The surface the binder covered was a mixed patch: a greasy hollow lined by aromatic and aliphatic side chains, ringed by charged residues of both signs. It belonged to a HAD-IA family hydrolase from Chloroflexota, and the sequence used may be one domain of that protein. The binder was a nanobody. Every structure and every ranking described here was computed; nothing was measured in an assay.

Target sequence: MPTLKLLIFDWGDTVMAELPDFVGKMVDAPHVEALPGIGAALAELQPHYRMVLASNANLSGPADIRAALHRVNLDAYFEAFFASSVMGAAKPDPAFFEIVLRECGCVAHEAACIGDTFEKDIIGGKQAGLRAIWYNWKNAIIPADSMLRPDATIIHHDELAAAVHRLAHA

Starting nanobody: QVQLQESGGGLVQAGGSLRLSCAASGSTFRLDNMGWYRQAPGKEREFVAAIYSNGRTIYADSVKGRFTISRDNAKNTVYLQMNSLKPEDTAVYYCAVFLGFIYSPDYWGQGTQVTVSS

Folding the sequences together gives this model.
């Protein structure tokens, strides 16, 4: 039974709300916001799992992401920060997740990804061999032709810790 | 702005020990991942050891079992205990902060010379 050790979180619309009307780095925005319930979920998960943040951010680098998370008091939950802007790969390319796994010293079956975007996070993560939790807070539908499915789907972050626990013991 | 100051370098005979220190200022040290790197004359800088904010450690194969990285959050200091030193360990040793990539640290110290005589 594979041991789950590492959780790879998407940033926008998973941990912090995206800002569709703002041009620039999220850290520089007048107001930033964490998604409901994410703080409690991270606090519950932190004693049991390593957690990293991995984003398709085009403008923000790792330091910018950490600083944005600091504005909502969530930076301390994550041990490392990865951004496509400095990686040479982006989701859904499995190379993106392979780079994160290598830097974290983990193999694919030891990790799960959590994200809101089905094609980028779920398809990309599953193609890289990770287990995937879809944070479907916008109630999107799975594309009819998709051969890959999330291992769990949640619509509120108060469900996140239980979903991770079920995957870790499945 | 993060500032890193290394100390504890010097001349030591092969088989001896040294302890390097790196004091950090201008950072949220408890949240920083810290690493030690070294550069021998005419060679590229290489990774030696890292300690994450959560205390997890990683070592280069060439130093595993001989070197120990540790941190003291009360003093904003990271340490490298170097035992069983070899002439091949001769290098300038640098402290660094990394946010994601161990091999591409984000902030560097000034370096301290370690010389191991045969």

Residues were numbered sequentially along each chain as shown, so nanobody positions may differ from the usual antibody schemes.

In the starting model, CDR3 filled the hollow. Binder L99 sat against target P62, A63 and R66 and paired backbone to backbone with F81, while binder F101 lay on target F82, M87, I99 and E103. CDR1 supplied L31 against target A76, D32 in a salt bridge with R66, and N33 hydrogen-bonded to the backbone of E79. From CDR2, binder Y52 rested on target E79, N54 hydrogen-bonded to E79, and R56 formed a salt bridge with E79 while lying along the like-charged R50.

## L99F/F101N

This mutant changed two CDR3 residues in the hollow, and it ranked worse than the starting design. L99 had covered target P62, A63 and R66, and F101 had covered F82, M87, I99 and E103. The model could not place the mutant reliably, so its new contacts could not be read. A likely reason is that N, small and polar, was a poor filler for a greasy pocket, though the two swaps were not separated. The start remained the running best.

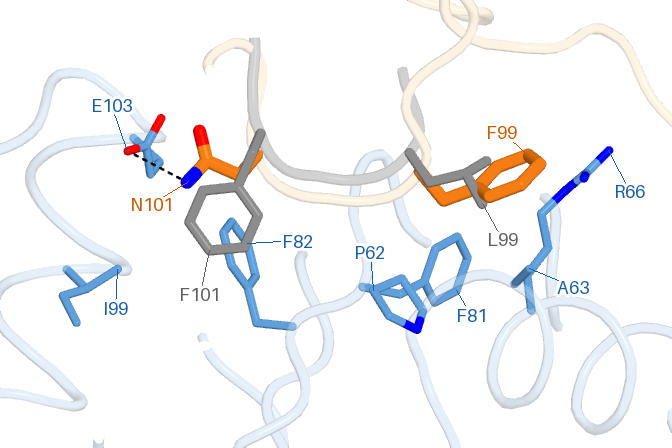
Close-up of L99F/F101N, with old side chains in gray, new ones in orange and target residues P62, A63, R66, F81, F82, I99 and E103 in blue. Dashes in these pictures mark polar contacts in a single prediction; the text goes by what most predictions agree on, which may be fewer bonds.

## L31N/R56K

With one swap in CDR1 and one in CDR2, the mutant had a negative predicted effect. L31 had rested on target A76; R56 had bridged to target E79 and lain against R50. No trustworthy placement came back for N31 or K56. Because K carries the same positive charge as R, lost charge could not be the explanation, and the contacts did not settle which swap did the harm. Neither was kept.

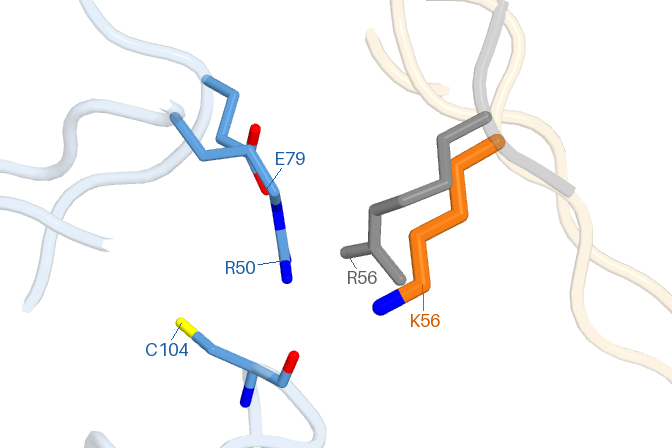
Close-up of R56K beside target residues R50, E79 and C104.

## D32Y

Here a single CDR1 swap replaced an acid with a large aromatic, and the mutant ranked lower than the running best. D32 had held a salt bridge with target R66. Y has no negative charge to offer that arginine, which probably explains the loss, although the model gave no dependable view of Y32 itself. D32 stayed.

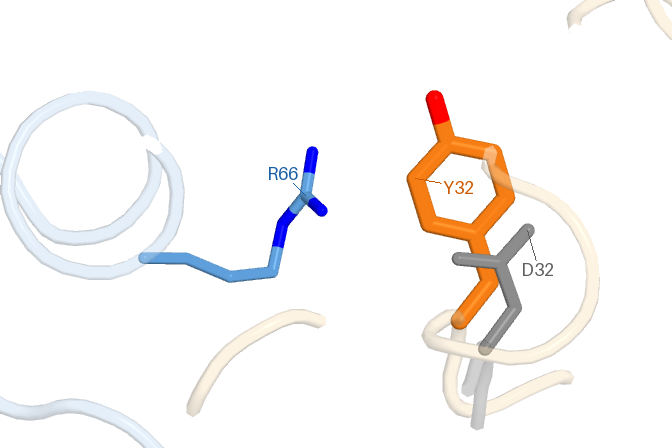
Close-up of D32Y facing target residue R66.

## T28N/D32G

Both swaps lay in CDR1, and the modelled interface deteriorated. T28 had only grazed target R66, whereas D32 had formed the salt bridge with it. G has no side chain with which to replace that bridge, a plausible cause, but T28N was never tried alone. The mutant's pose was too uncertain to show what either new residue did, and the running best was unchanged.

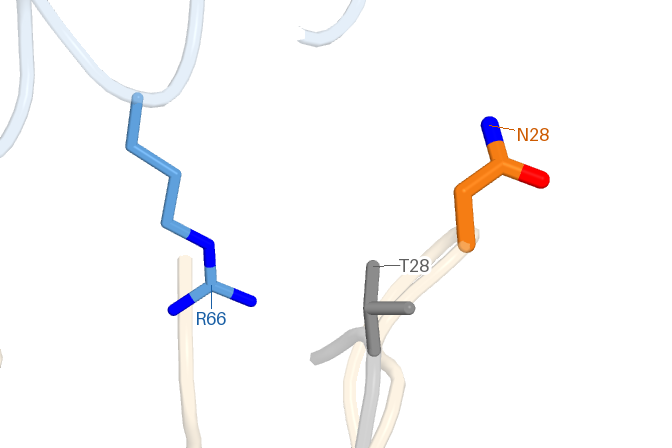
Close-up of T28N, laid onto the earlier design's pose, near target residue R66.

## N54K/R56H

This pair of CDR2 swaps ranked better, and the mutant became the running best. N54 had hydrogen-bonded to target E79; K54 instead reached the backbone of A76, perhaps because its side chain is longer. R56 had bridged to target E79; H56 gave that up, but hydrogen-bonded to R50 and still lay against it. Elsewhere, binder Y52 gained a hydrogen bond to the backbone of target E103, F101 exchanged I99 for V86, and Y103 came to rest on E103. The gain belonged to the pair, not to either swap.

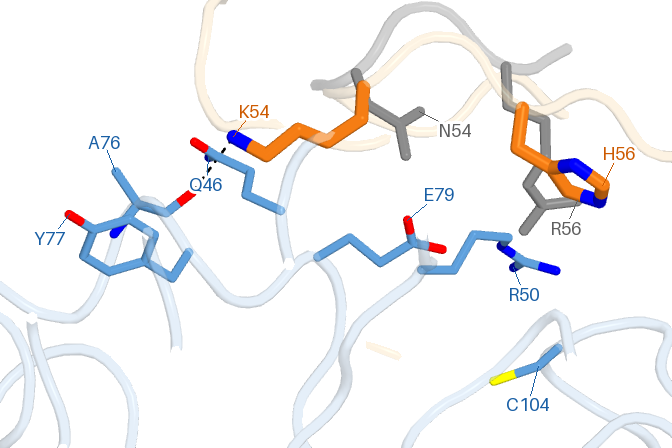
Close-up of N54K/R56H among target residues Q46, R50, A76, Y77, E79 and C104.

## L31R/Y103K

One swap in CDR1 and one in CDR3 left the mutant level with the running best, so neither was carried forward. R31 kept the contact with target A76 and added a salt bridge with D75, but also sat near the like-charged R66; attraction and repulsion may have roughly cancelled. Y103 had lain on target R102 and E103, while K103 held nothing steadily. Binder K54 moved from the backbone of target A76 to those of Q46 and Y49, and H56 lost its hydrogen bond to R50.

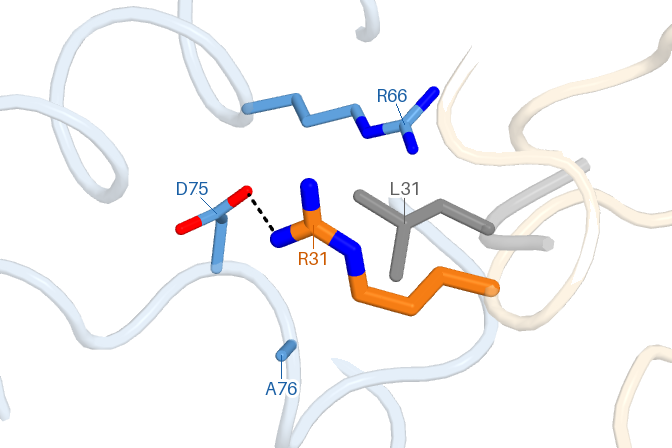
Close-up of L31R near target residues R66, D75 and A76.

## D32F/Y103L

The mutant paired a CDR1 swap with one in CDR3 and ranked far worse. D32 had bridged to target R66, and Y103 had rested on R102 and E103. F, like Y before it, could not supply the missing negative charge, which is the likelier source of trouble, though the swaps were not tested apart. Neither new side chain could be located with confidence. The running best stood.

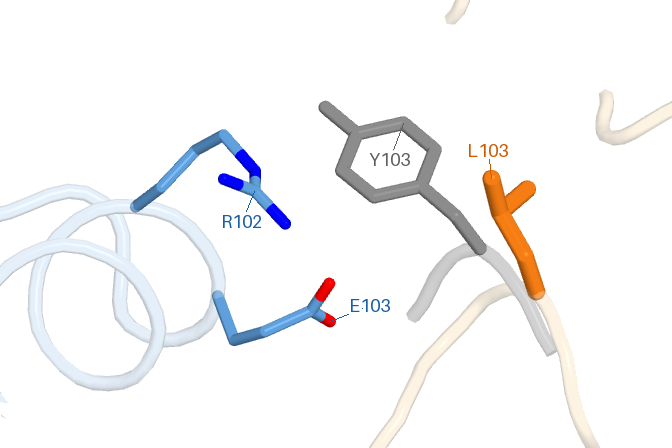
Close-up of Y103L beside target residues R102 and E103.

## Y52L/Y103N

Swaps in CDR2 and CDR3 were combined here, and the predicted effect was strongly negative. Y52 had done two jobs, lying on target E79 and hydrogen-bonding to the backbone of E103. The side chain of L cannot form hydrogen bonds, so the second job was probably lost. Y103 had covered target R102 and E103. The model offered no reliable new arrangement, and both tyrosines were retained.

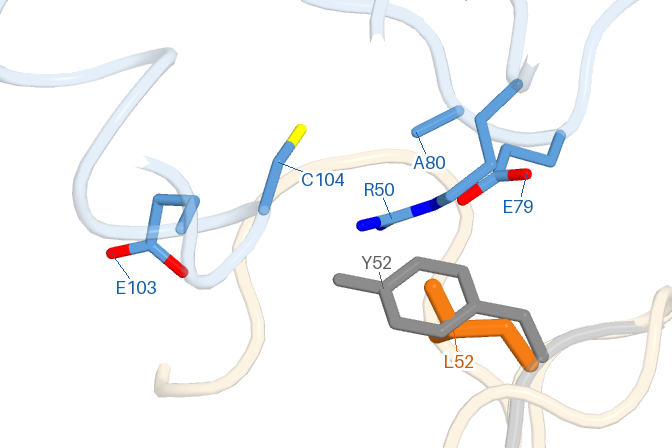
Close-up of Y52L among target residues R50, E79, A80, E103 and C104.

## D32I/I102Y

This mutant joined a CDR1 swap to one in CDR3, and it ranked far lower than the running best. I at position 32 was another uncharged replacement opposite target R66, a likely handicap. I102 had touched the target through its own backbone, hydrogen-bonding to E103; whether the bulkier Y disturbed that could not be told, since the pose was unreliable. The two effects remained tangled, and neither swap was kept.

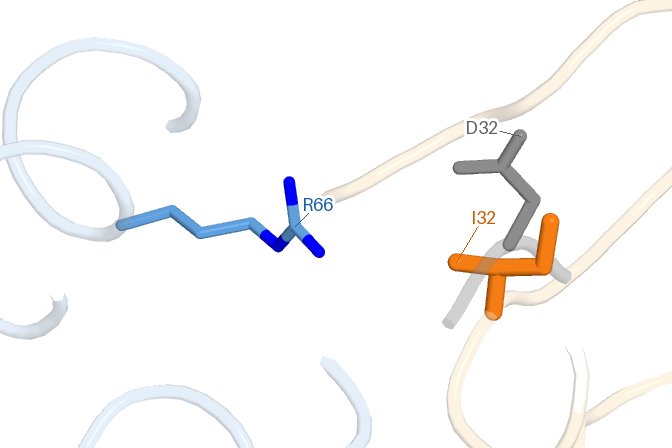
Close-up of D32I facing target residue R66.

## L31E

A lone CDR1 swap put an acid where a greasy residue had been, and the mutant ranked about the same as the running best, which stayed in place. L31 had rested on target A76. E31 gave up that contact for a salt bridge with target R66, but came close to the like-charged D75. As with R31, a gain in attraction was probably offset, this time by repulsion from the acid.

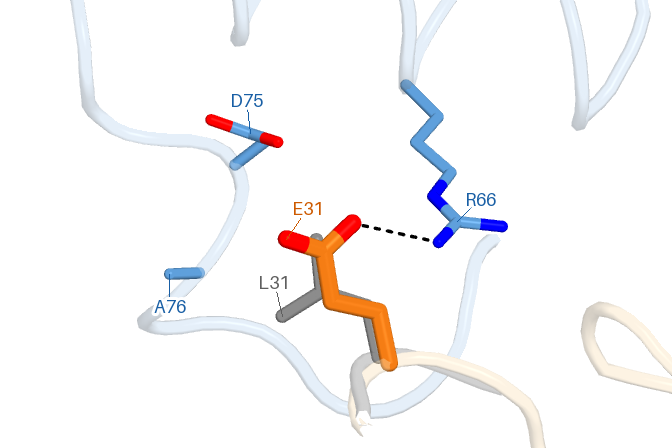
Close-up of L31E near target residues R66, D75 and A76.

## Y52I/I102Y

With Y52 and I102 both swapped, the modelled interface deteriorated badly. Y52 had lain on target E79 and hydrogen-bonded to the backbone of E103, and I102 had hydrogen-bonded to E103 from its backbone. I, like L, has no polar group in its side chain to replace the tyrosine's hydrogen bond, a probable part of the loss. I102Y may have contributed too. No firm pose emerged, and the running best was left as it was.

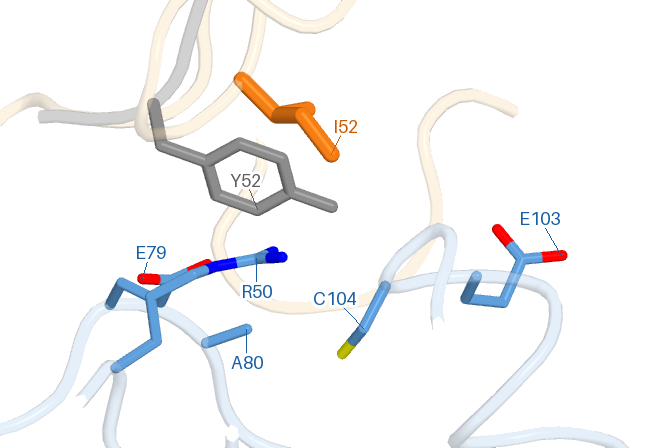
Close-up of Y52I among target residues R50, E79, A80, E103 and C104.

## D32E/N33K

Two neighbors in CDR1 were swapped together, and the mutant ranked far worse. D32 had bridged to target R66, and N33 had hydrogen-bonded to the backbone of E79. E keeps the negative charge, so charge alone did not account for the result at position 32. Both new side chains are longer than the old ones and may have fitted poorly, but the uncertain model could not confirm it. D32 and N33 were kept.

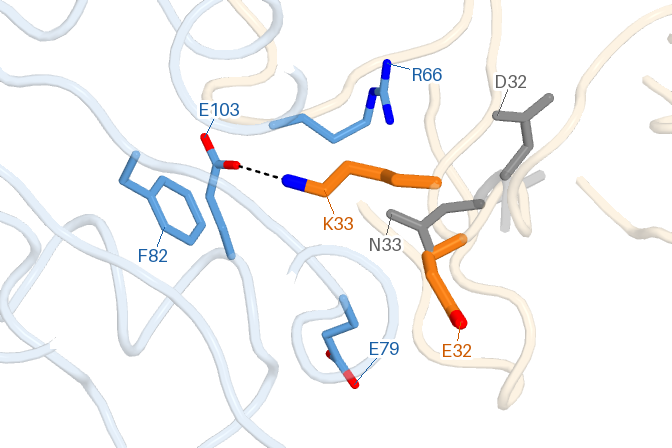
Close-up of D32E/N33K near target residues R66, E79, F82 and E103.

## H56I

This single CDR2 swap had a large negative predicted effect. H56 had hydrogen-bonded to target R50 and lain against it. I can offer bulk but no hydrogen bond, which probably made it a poor partner for a charged arginine. Its own contacts could not be modelled dependably. H56 remained in the running best.

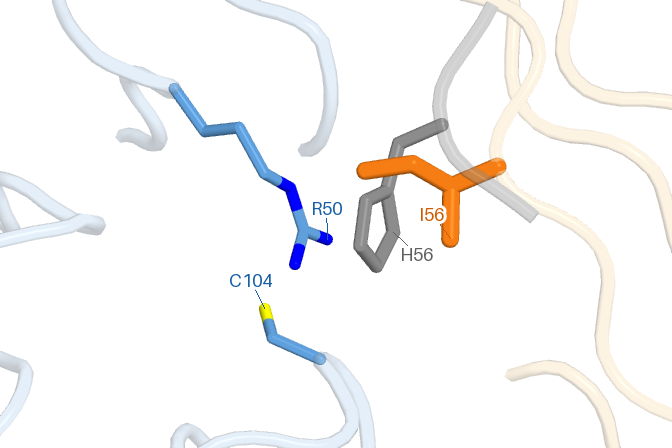
Close-up of H56I beside target residues R50 and C104.

## H56R/F101L

One swap returned position 56 to its starting residue and the other trimmed an aromatic in CDR3; the mutant ranked higher and became the running best. R56 regained the salt bridge with target E79 while still lying along the like-charged R50. L101 kept F101's contacts with target F82, V86 and E103 but lost M87, and binder Y103 came away from E103. The recovered charge pairing may have helped, but the pair was not split.

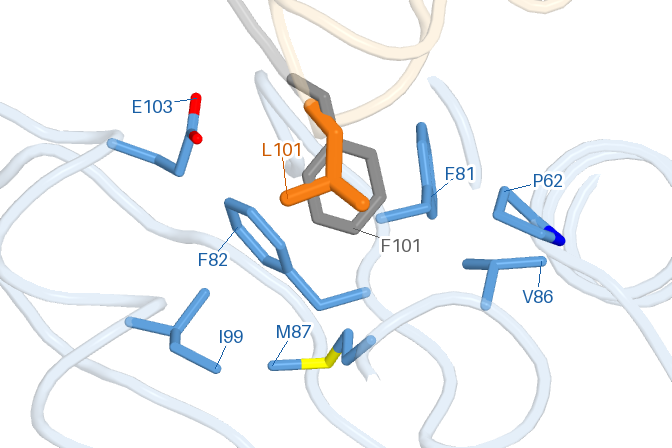
Close-up of F101L among target residues P62, F81, F82, V86, M87, I99 and E103.

## D106E

A single CDR3 swap lengthened an acid by one carbon, and the modelled interface improved, so E106 joined the running best. D106 had only skimmed target P62; E106 skimmed both P62 and A63. The extra length may have let it reach slightly further, but such faint contacts did not fully explain the result.

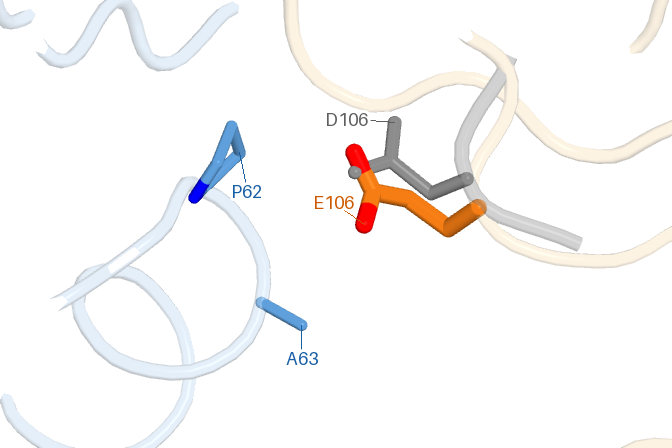
Close-up of D106E near target residues P62 and A63.

## Y103S

The last mutant replaced a CDR3 aromatic with a small polar residue and ranked better, becoming the running best. By this stage Y103 had no steady contact with the target, and S103 had none either. The contacts therefore gave no explanation for the gain.

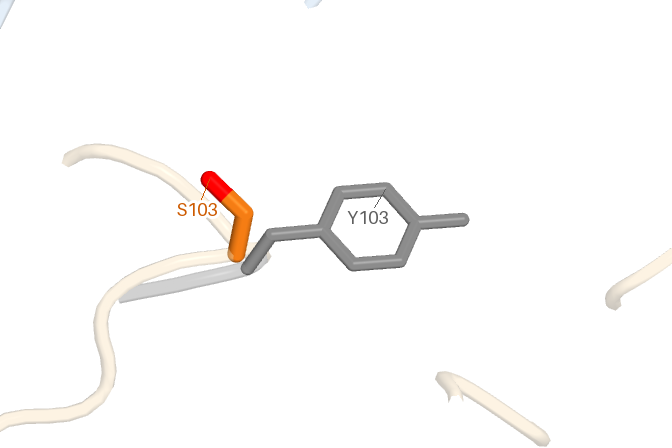
Close-up of Y103S, with no target residue close enough to be drawn.

## The design at the end

The last running best was also the best overall, and ranked far better than the start. It differed by N54K, F101L, Y103S and D106E.

Final nanobody: QVQLQESGGGLVQAGGSLRLSCAASGSTFRLDNMGWYRQAPGKEREFVAAIYSKGRTIYADSVKGRFTISRDNAKNTVYLQMNSLKPEDTAVYYCAVFLGLISSPEYWGQGTQVTVSS

Its interface was modelled with confidence. The salt bridges from binder D32 to target R66 and from R56 to E79 were both present, L99 and L101 filled the hollow, and E106 now rested on P62. K54 was not among the final contacts, so its role remained unclear.

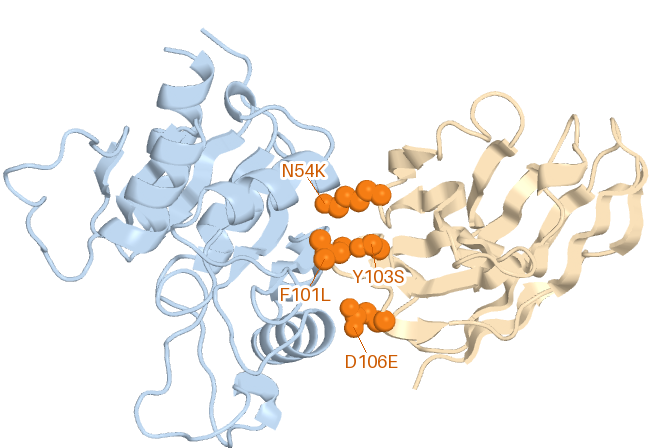
The whole final complex, target in pale blue and binder in pale orange, with the side chains that differ from the start shown as orange spheres.

## What this target wants from a binder

The predictions favored an acid at position 32, opposite target R66. Every uncharged replacement there ranked lower, though only Y was tested alone; E failed alongside N33K, so it was not judged on its own. N33 was best left in place on the same limited evidence.

Position 56 suited a side chain able to hydrogen-bond or pair with charge near target R50 and E79: R and H both appeared in improved designs, while I alone was strongly unfavorable. K ranked lower only in company with L31N. At position 52, Y was favored for its polar aromatic side chain; L and I both failed, each beside another swap.

The hollow called for greasy side chains at 99 and 101. L served at both and F also worked at 101, whereas the pair F99 and N101 did not. I102 was safest unchanged, since Y failed there twice, both times in company.

Position 31 was forgiving: L, R and E ranked about alike, although R came with Y103K. Position 103 did not need to touch the target, and S was favored there. E was preferred to D at 106, and K54 arrived only as part of a favorable pair. Above all, the predictions advised against removing the charge at 32 or placing a purely greasy residue at 56.